A surface crowded with lysines and arginines, with acidic residues mixed in, poses a problem of solvation: a binder must make up for the water it strips from each charge it covers. Here that surface belongs to a helix-turn-helix transcriptional regulator from Flavobacteriaceae, and the binder is an antibody Fv. All structures and binding outcomes below are computed predictions, with nothing measured.

Target: MEPTQALLLANIKRIRKEKGLTQKDVAEGCGMLVPTYSRLERGGSNPSLASIVRIADALGIGVIELFQSSEIKDKSVAQKLSMINELSEYNRNVVTILLDSMIEKDRVEKLQDVKMKSRLSELNAIRKKA

Starting design: VH: QVQLVQSGAEVKKPGSSVKVSCKASGGTSSIGLIHWVRQAPGQGLEWMGIIDSDDGDAYYNQRFKGRVTITADESTSTAYMELSSLRSEDTAVYYCARLPHGRYGGILTSVWGQGTLVTVSS VL: DIVMTQTPLSLSVTPGQPASISCRSSQSLVYYPGNNRLHWYLQKPGQSPQLLIYEASNRASGVPDRFSGSGSGTDFTLKISRVEAEDVGVYYCMQHDGLSLTFGQGTKLEIK

Modelled complex:
């Protein structure tokens, strides 16, 4: 099974259970026969994009949530990101500027580290030739 | 309209085990997801675990892992909770509960069993 | 682990007067914008808990409109606009984090 398909199916199953929905509830909500949906959850079929959209609707979530990594350590951060469009225009702009600034700061710091390591390697090579 | 009917009260000795049943009746083809929650006398509610009857997966509160086993039998629409190595502090009312289900803006309902008193005494 | 803290733990109310119960979680309970994994239950004396409010603000079927829920994120409130004798019992907030449940300590409501 493809890793992306495995992630998708795992998320469908997890979200259904978190919402207290039976396989029948989801199957009826997305227009599938219950045996067909049950087979999908077991990894017995490769769902079409249309099916994925209908399943997301049946679960009451956005399609993007079905592809969220299960290894996200801080669910609070993921939840906050999903709420960015609910902010006022001013507050959304402030958050965007802060994020851009932090990303650029990290990039510059990483570049400075690479330059330092390169200089240390160069100095070590000079010492060996002495 | 689904009802959850639990097995009767039990008196147990320390070190023994108890198995409480929870039968779903009325209207549905599946028992669904069943939680187990206990309440010691004069105390609040404590979650023990959950079973998904559709696939047989069970998940437990770590405080009980190793002592609790939750199962379901779809053919009888019955969930079971077994608690082993009983201690006096396990004296409580044990509830099974089905979380509300309903999706598209429907009204959600919660269904709880009547409770099963388990008394652990020397 | 999520900790749920209710205040007050005990409440004595004259019939016809309003009541307010607060629930605070140690982590945000927002599941999706506009959706909070926070529910309110009433356990009347000698009975199993019954659902009052689901997802912070939605009344369960058959629940009178004098009950309302509000709040988002970490701070939630249950309000009773006019308390009646049948409202006596213990009120619990409950969160559903993944598959686990966590209950508040409970708020006992009594009639003066």
């Amino acid at each position: 099974m493809e890793p992306t398909q495995a992630l998708l199916l795992a998320n469908i199953k997890r979200i259904r259970k978190e919402k207290g929905l039976t396989q029948k509830d989801v199957a009826e909500g997305c227009g599938m026969l219950v045996p067909t949906y049950s087979r999908l959850e077991r990894g017995g079929s490769n769902p079409s994009l249309a099916s994925i959209v209908r399943i997301a609707d049946a679960l009451g979530i956005g399609v993007i949530e079905l592809f969220q990594s299960s290894e996200i350590k801080d669910k609070s951060v993921a939840q906050k990101l999903s709420m960015i469009n609910e902010l006022s225009e001013y507050n959304r702009n402030v958050v965007t500027i802060l994020l851009d600034s932090m990303i650029e700061k990290d990039r510059v710091e990483k570049l400075q580290d690479v330059k330092m390591k390169s200089r240390l390697s160069e100095l070590n090579a000079i010492r060996k030739k002495a | 309209q689904v009802q959850l009917v639990q097995s009767g009260a039990e008196v147990k000795k320390p070190g023994s085990s108890v198995k409480v049943s929870c039968k779903a009746s009325g209207g549905t083809s599946s028992i669904g997801l069943i939680h187990w929650v206990r309440q010691a006398p004069g105390q609040g509610l404590e979650w023990m675990g959950i079973i998904d009857s559709d696939d047989g997966d069970a998940y437990y509160n770590q405080r009980f892992k190793g002592r609790v086993t939750i199962t379901a039998d779809e053919s009888t629409s019955t969930a079971y909770m077994e608690l082993s190595s009983l201690r006096s502090e396990d004296t409580a009312v044990y509830y099974c509960a089905r979380l509300p289900h309903g999706r598209y803006g429907g009204i959600l309902t919660s269904v709880w069993g009547q409770g099963t008193l388990v008394t652990v005494s020397s | 682990d999520i900790v749920m803290t209710q205040t007050p733990l005990s409440l004595s109310v004259t019939p016809g007067q309003p009541a307010s119960i607060s629930c605070r979680s140690s982590q945000s309970l927002v599941y999706y914008p506009g959706n909070n994994r926070l529910h309110w239950y009433l356990q009347k004396p000698g009975q199993s808990p019954q659902l009052l409010i689901y997802e912070a603000s939605n009344r369960a079927s058959g629940v009178p409109d004098r009950f309302s829920g509000s709040g988002s994120g970490t701070d939630f409130t249950l309000k009773i606009s006019r308390v009646e004798a049948e409202d006596v019992g213990v009120y619990y907030c409950m969160q559903h984090d993944g598959l686990s449940l966590t209950f508040g300590q409970g708020t006992k409501l009594e009639i003066k």

H: and L: mark the binder's heavy and light chains, and unprefixed residues are the target's. Numbering is sequential along each chain.

At the start, H:D52, H:D54, H:D55 and H:D57 of CDR-H2 face R16 and K17 on a target helix, while the light chain meets E18, K19 and K75. Each step edits the reference, the best design so far, and its edits carry forward only if the variant ranks higher.

With H:S30N/H:L33D, predicted binding weakens sharply. In CDR-H1, H:S30 only grazes T22, while H:L33 rests against K17 and G20. The variant has no reliable pose, so the cause is an inference: aspartate may be a poor substitute for leucine's nonpolar cover.

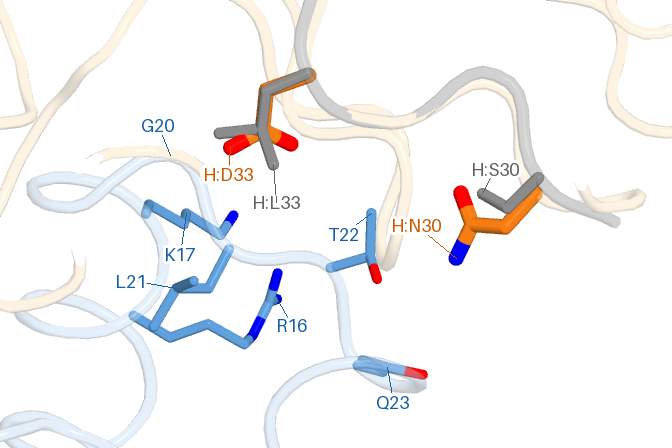
H:S30N/H:L33D overlaid on the earlier pose near K17, G20 and T22, with old side chains gray, new ones orange and target residues blue. Throughout, dashed lines are the polar contacts of just the one model drawn; the text follows the consensus of the predictions, so the two can differ.

Following H:D52W/H:D54W/L:H96Y, the modelled complex is far less stable. H:D52 forms salt bridges with R16 and K17, H:D54 pairs with R16, and L:H96 merely brushes E18. The variant cannot be placed with confidence, plausibly because bulky neutral rings replace compact charge partners.

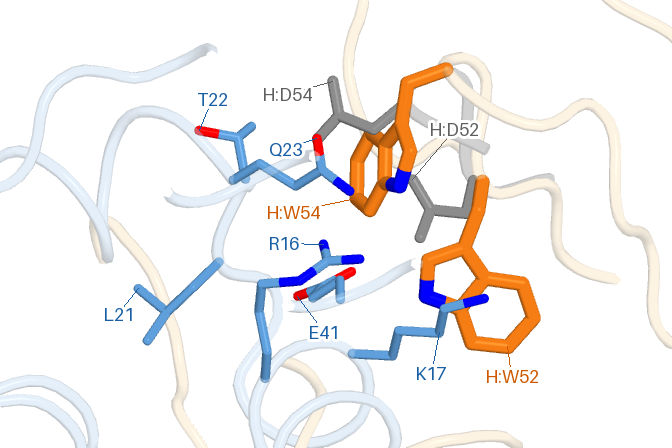
H:D52W/H:D54W overlaid near R16, K17 and Q23.

Basically, H:D52G/H:R103G pushes predicted binding steeply downward. Glycine removes both the carboxylate serving R16 and K17 and the CDR-H3 arginine that hydrogen-bonds to the backbone of D57. No dependable pose emerges. Large and tiny replacements of H:D52 fare alike, suggesting its charge matters, though neither is tested alone.

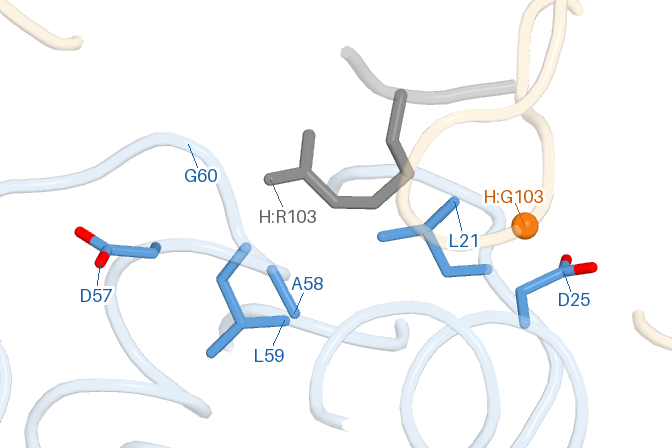
H:R103G overlaid near D57, A58 and G60.

Introducing H:Y104D/L:Y31E increases predicted affinity, and this variant becomes the reference. H:Y104 gives up packing against G29, D57 and A58, and L:Y31 against K19, while the new acids hardly reach the target. The gain may instead come from a shifted pose, in which H:R103 lies along E18 and K19 and pairs with E18 and E65, despite approaching the positive R14.

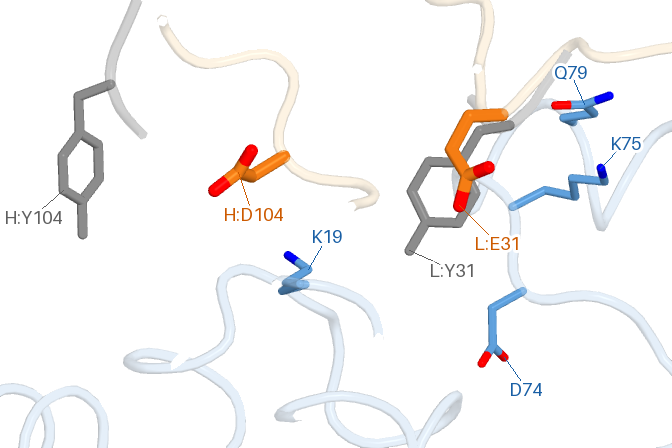
H:Y104D/L:Y31E near K19, K75 and Q79, with the old binder overlaid.

With H:H101Y/H:R103H/L:G98S, computed binding weakens greatly. The pose moves, H:Y101 trades G20 for E18 and K19, and L:S98 hydrogen-bonds to E18. The shorter, mostly neutral H:H103 keeps only K19, and losing the salt bridges to E18 and E65 probably outweighs those additions.

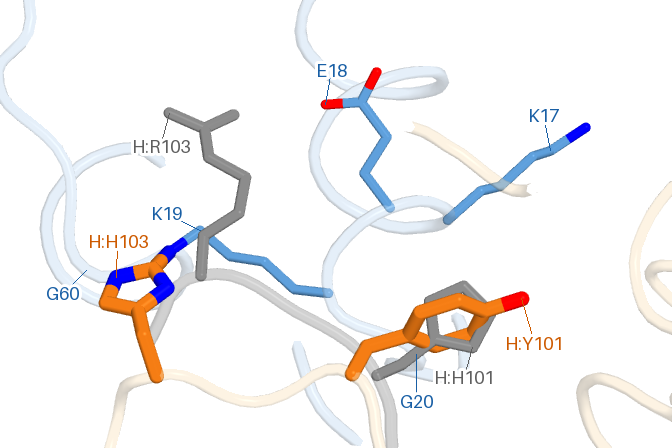
H:H101Y/H:R103H near E18, K19 and G20, with the old binder overlaid.

Following H:D104R/L:E31Y/L:P33D, the predicted complex is more stable, and the reference takes on all three edits. These positions previously skimmed the target. Now H:R104 forms a salt bridge with D57, L:D33 pairs with K19, and the restored L:Y31 hydrogen-bonds to E18 while lying against K19 and K75. The pose shifts, withdrawing H:R103 from E18 and K19 but seating L:Y32 against R14, I15 and E65. No single edit can claim the gain.

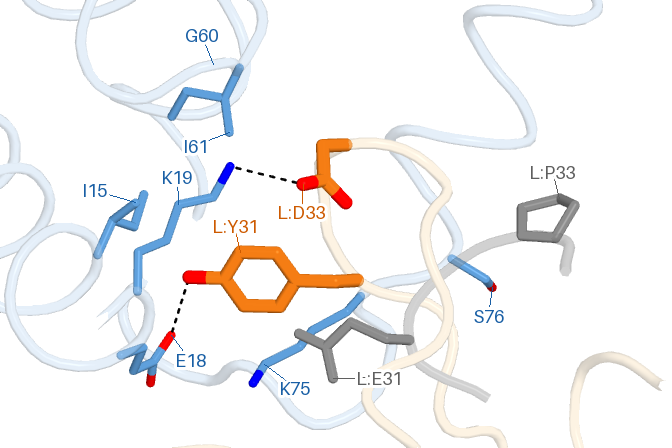
L:E31Y/L:P33D beside E18, K19 and K75.

Basically, H:L33E/L:Y31K drives expected binding far down, leaving no trustworthy pose. Both edits put charge where a neutral side chain provides packing. Glutamate may be costly to bury against G20 even with K17 nearby, and lysine would face the like charges of K19 and K75.

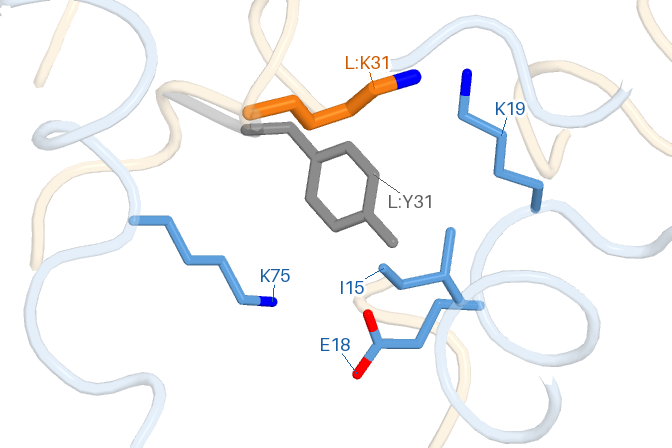
L:Y31K overlaid near E18, K19 and K75.

Introducing H:L33Y/H:R104G/L:G98L greatly decreases predicted affinity. H:Y33 adds hydrogen bonds to R16 and the L21 backbone, and L:L98 meets E18, but H:G104 abandons D57. The binder also shifts, separating H:D54 from R16 and breaking the hydrogen bond from H:Y59 to K17. The new contacts apparently cannot repay these losses.

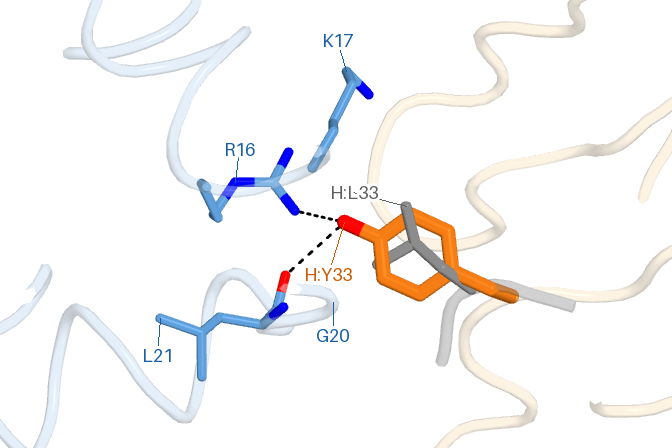
H:L33Y beside R16, K17, G20 and L21.

With H:D55P/L:V30I, modelled binding weakens severely. H:D55 pairs with R16 and K17, albeit near the acidic E41, whereas L:V30 only skirts K75 and S76. The variant's pose is uncertain, but proline removes a charge and may also distort CDR-H2.

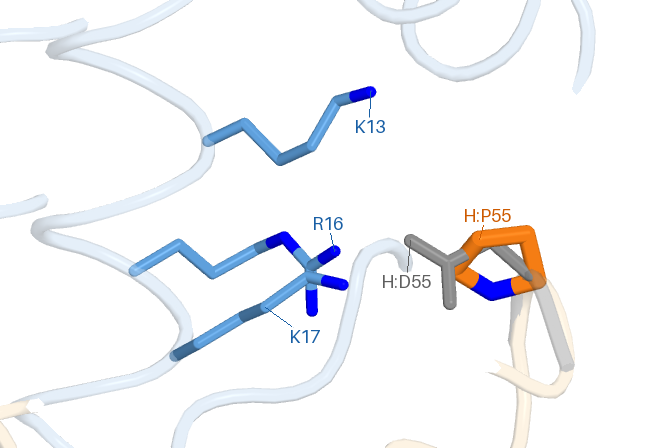
H:D55P overlaid near K13, R16 and K17.

Following H:D57E/L:L99R, the computed complex is much less stable. The longer H:E57 keeps K17 and adds a salt bridge to K13. In CDR-L3, however, L:R99 forfeits leucine's packing against K17 and E18 and only brushes R14, while L:Y31 and L:R37 also lose contacts. The arginine seems the likelier liability on this basic helix.

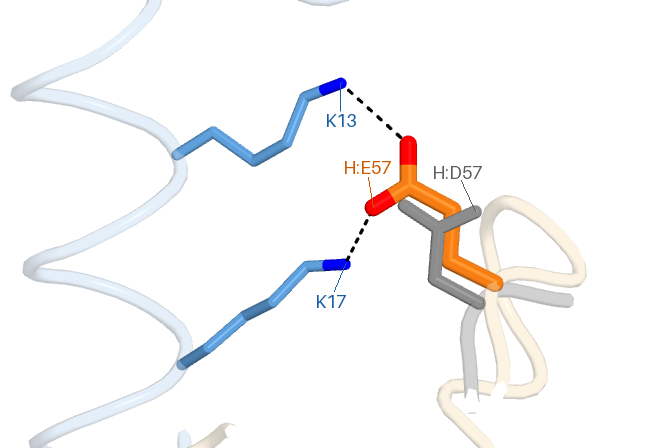
H:D57E beside K13 and K17.

Basically, H:D54L/L:Y32R/L:L99F sends predicted binding sharply downward, with no credible pose to inspect. Leucine cannot pair with R16, arginine replaces a ring nestled against I15, E65 and K75, and phenylalanine may crowd K17 and E18. Any of these could contribute.

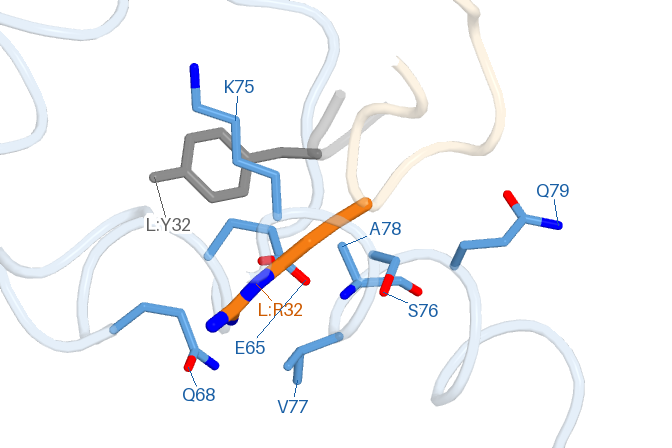
L:Y32R overlaid near E65, Q68 and K75.

Introducing L:G34L/L:G98Y/L:L99S decreases expected affinity. L:L34 finds no lasting partner, L:S99 lets go of K17 and E18, and H:Y59 loses its hydrogen bond to K17. L:Y98 now covers R14, K17 and E18, perhaps partly making up for the missing leucine.

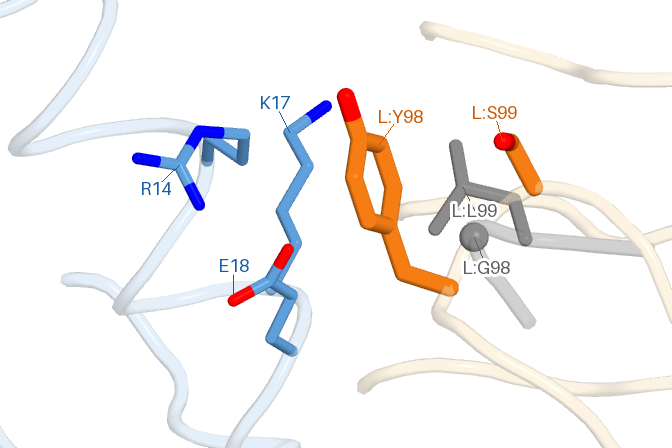
L:G98Y/L:L99S near R14, K17 and E18, with the old binder overlaid.

With L:V30L/L:D33Y, predicted binding weakens substantially. L:L30 reaches M83 and L:Y33 meets I61, but the salt bridge to K19 disappears and the altered pose pulls L:Y31 off E18 and K19. The new hydrophobic contacts seem a poor trade for that hold on the helix.

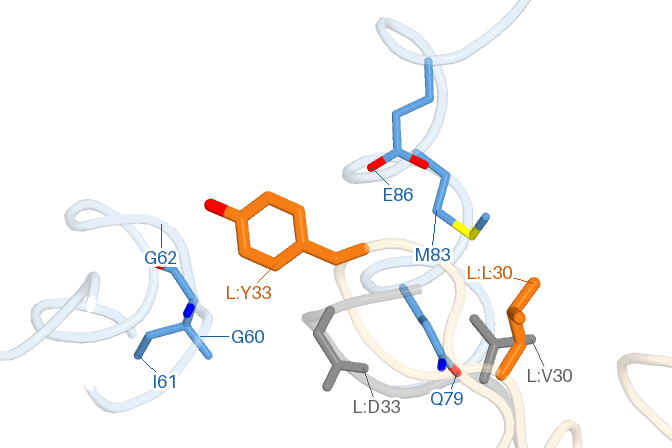
L:V30L/L:D33Y near I61 and M83, with the old binder overlaid.

Following H:P100R/H:G102L/L:D97E, the modelled complex is more stable, making this the reference. Where proline scarcely met K19, H:R100 forms a salt bridge with D25. L:E97 keeps the pairing with K75 and adds packing along it, while H:L102 makes no persistent contact. Nearby, H:H101 gains a backbone-to-backbone hydrogen bond with K19, so a change in loop shape may share the credit.

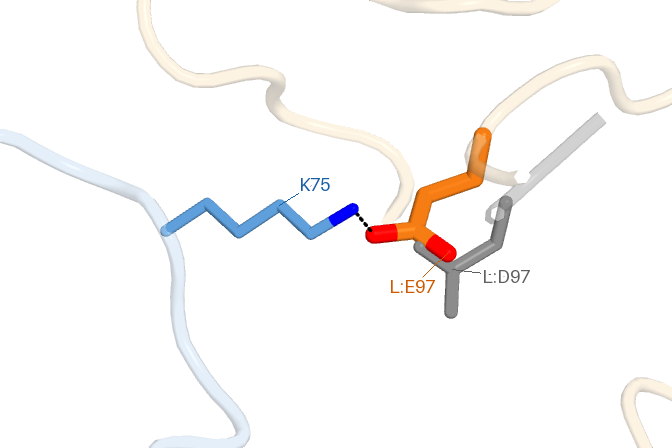
L:D97E beside K75.

Basically, H:S30T/L:Y32D pushes computed binding downward. H:T30 grazes T22 just as serine does. L:D32 pairs with K80 but sits near the acidic E65, surrendering tyrosine's hydrogen bonds to R14 and Q68 and its packing against I15 and I61. The missing ring is the probable cause.

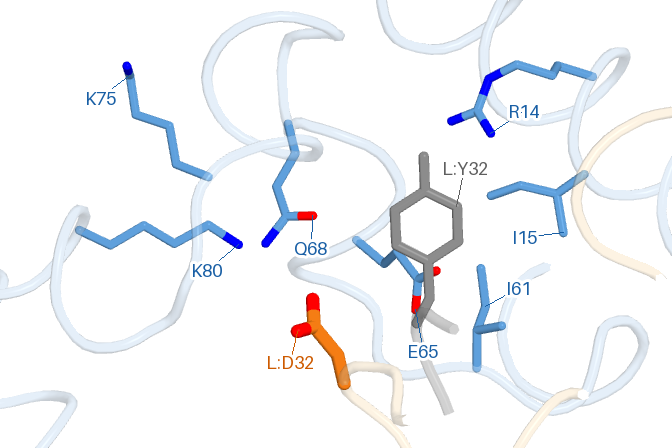
L:Y32D among R14, I15, I61, E65, Q68 and K80.

Introducing H:G32S/H:D54Q/H:L99N lowers predicted affinity. H:S32 and H:N99 remain as marginal as their predecessors. H:Q54 preserves packing with T22 and Q23 and the hydrogen bond to the Q23 backbone, which points to the lost R16 salt bridge as the cost.

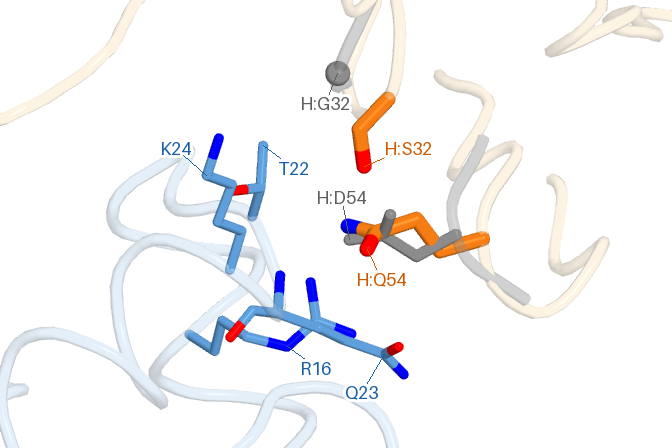
H:G32S/H:D54Q beside R16, T22 and Q23.

With H:D54A/L:Y32Q, expected binding falls steeply. H:A54 retains only packing against Q23, and L:Q32 only a hydrogen bond to Q68. H:D55 also loses R16, and L:Y31 its packing against E18 and K19, suggesting that the edited positions help seat their neighbours.

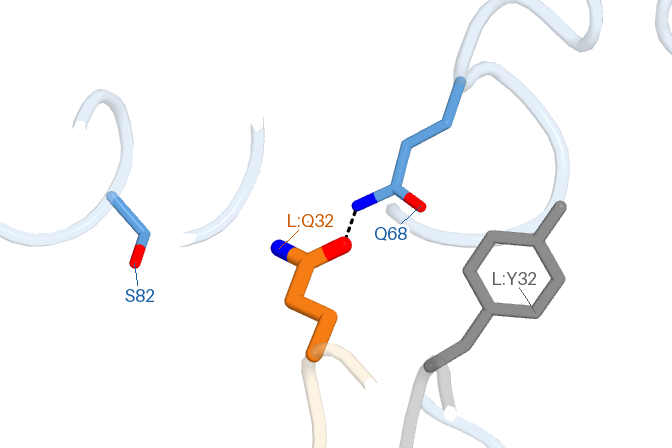
L:Y32Q near Q68 and S82, with the old binder overlaid.

The best design overall carries H:P100R/H:G102L/H:Y104R/L:P33D/L:D97E relative to the start. It is predicted to bind far better, with a confidently modelled interface.

Final design: VH: QVQLVQSGAEVKKPGSSVKVSCKASGGTSSIGLIHWVRQAPGQGLEWMGIIDSDDGDAYYNQRFKGRVTITADESTSTAYMELSSLRSEDTAVYYCARLRHLRRGGILTSVWGQGTLVTVSS VL: DIVMTQTPLSLSVTPGQPASISCRSSQSLVYYDGNNRLHWYLQKPGQSPQLLIYEASNRASGVPDRFSGSGSGTDFTLKISRVEAEDVGVYYCMQHEGLSLTFGQGTKLEIK

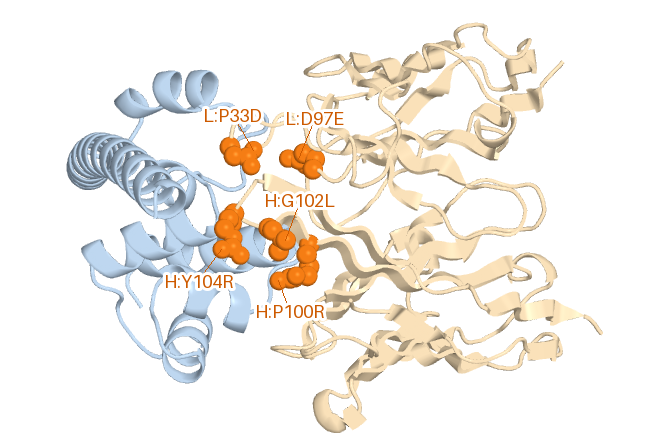
The whole final complex, with the target pale blue, the binder pale orange and side chains that differ from the start as orange spheres.

For this target, the predictions favor aspartates at H:52, H:54, H:55 and H:57 around R16 and K17, supported by H:Y59 and by leucines at H:33 and L:99 packed against K17. In CDR-L1 they favor tyrosines at L:31 and L:32, which combine packing with hydrogen bonds to E18, R14 and Q68. Around these, they favor matched charges: L:D33 for K19, L:E97 for K75, H:R100 for D25, and a CDR-H3 arginine for D57, a role H:R103 fills in the final model.

Since the edits come in groups, preferences at single positions remain inferences. The predictions argue against neutralizing the CDR-H2 acids, putting charge in place of the packing leucines or the seated tyrosines, and adding bulk that wins a new contact while displacing an established salt bridge.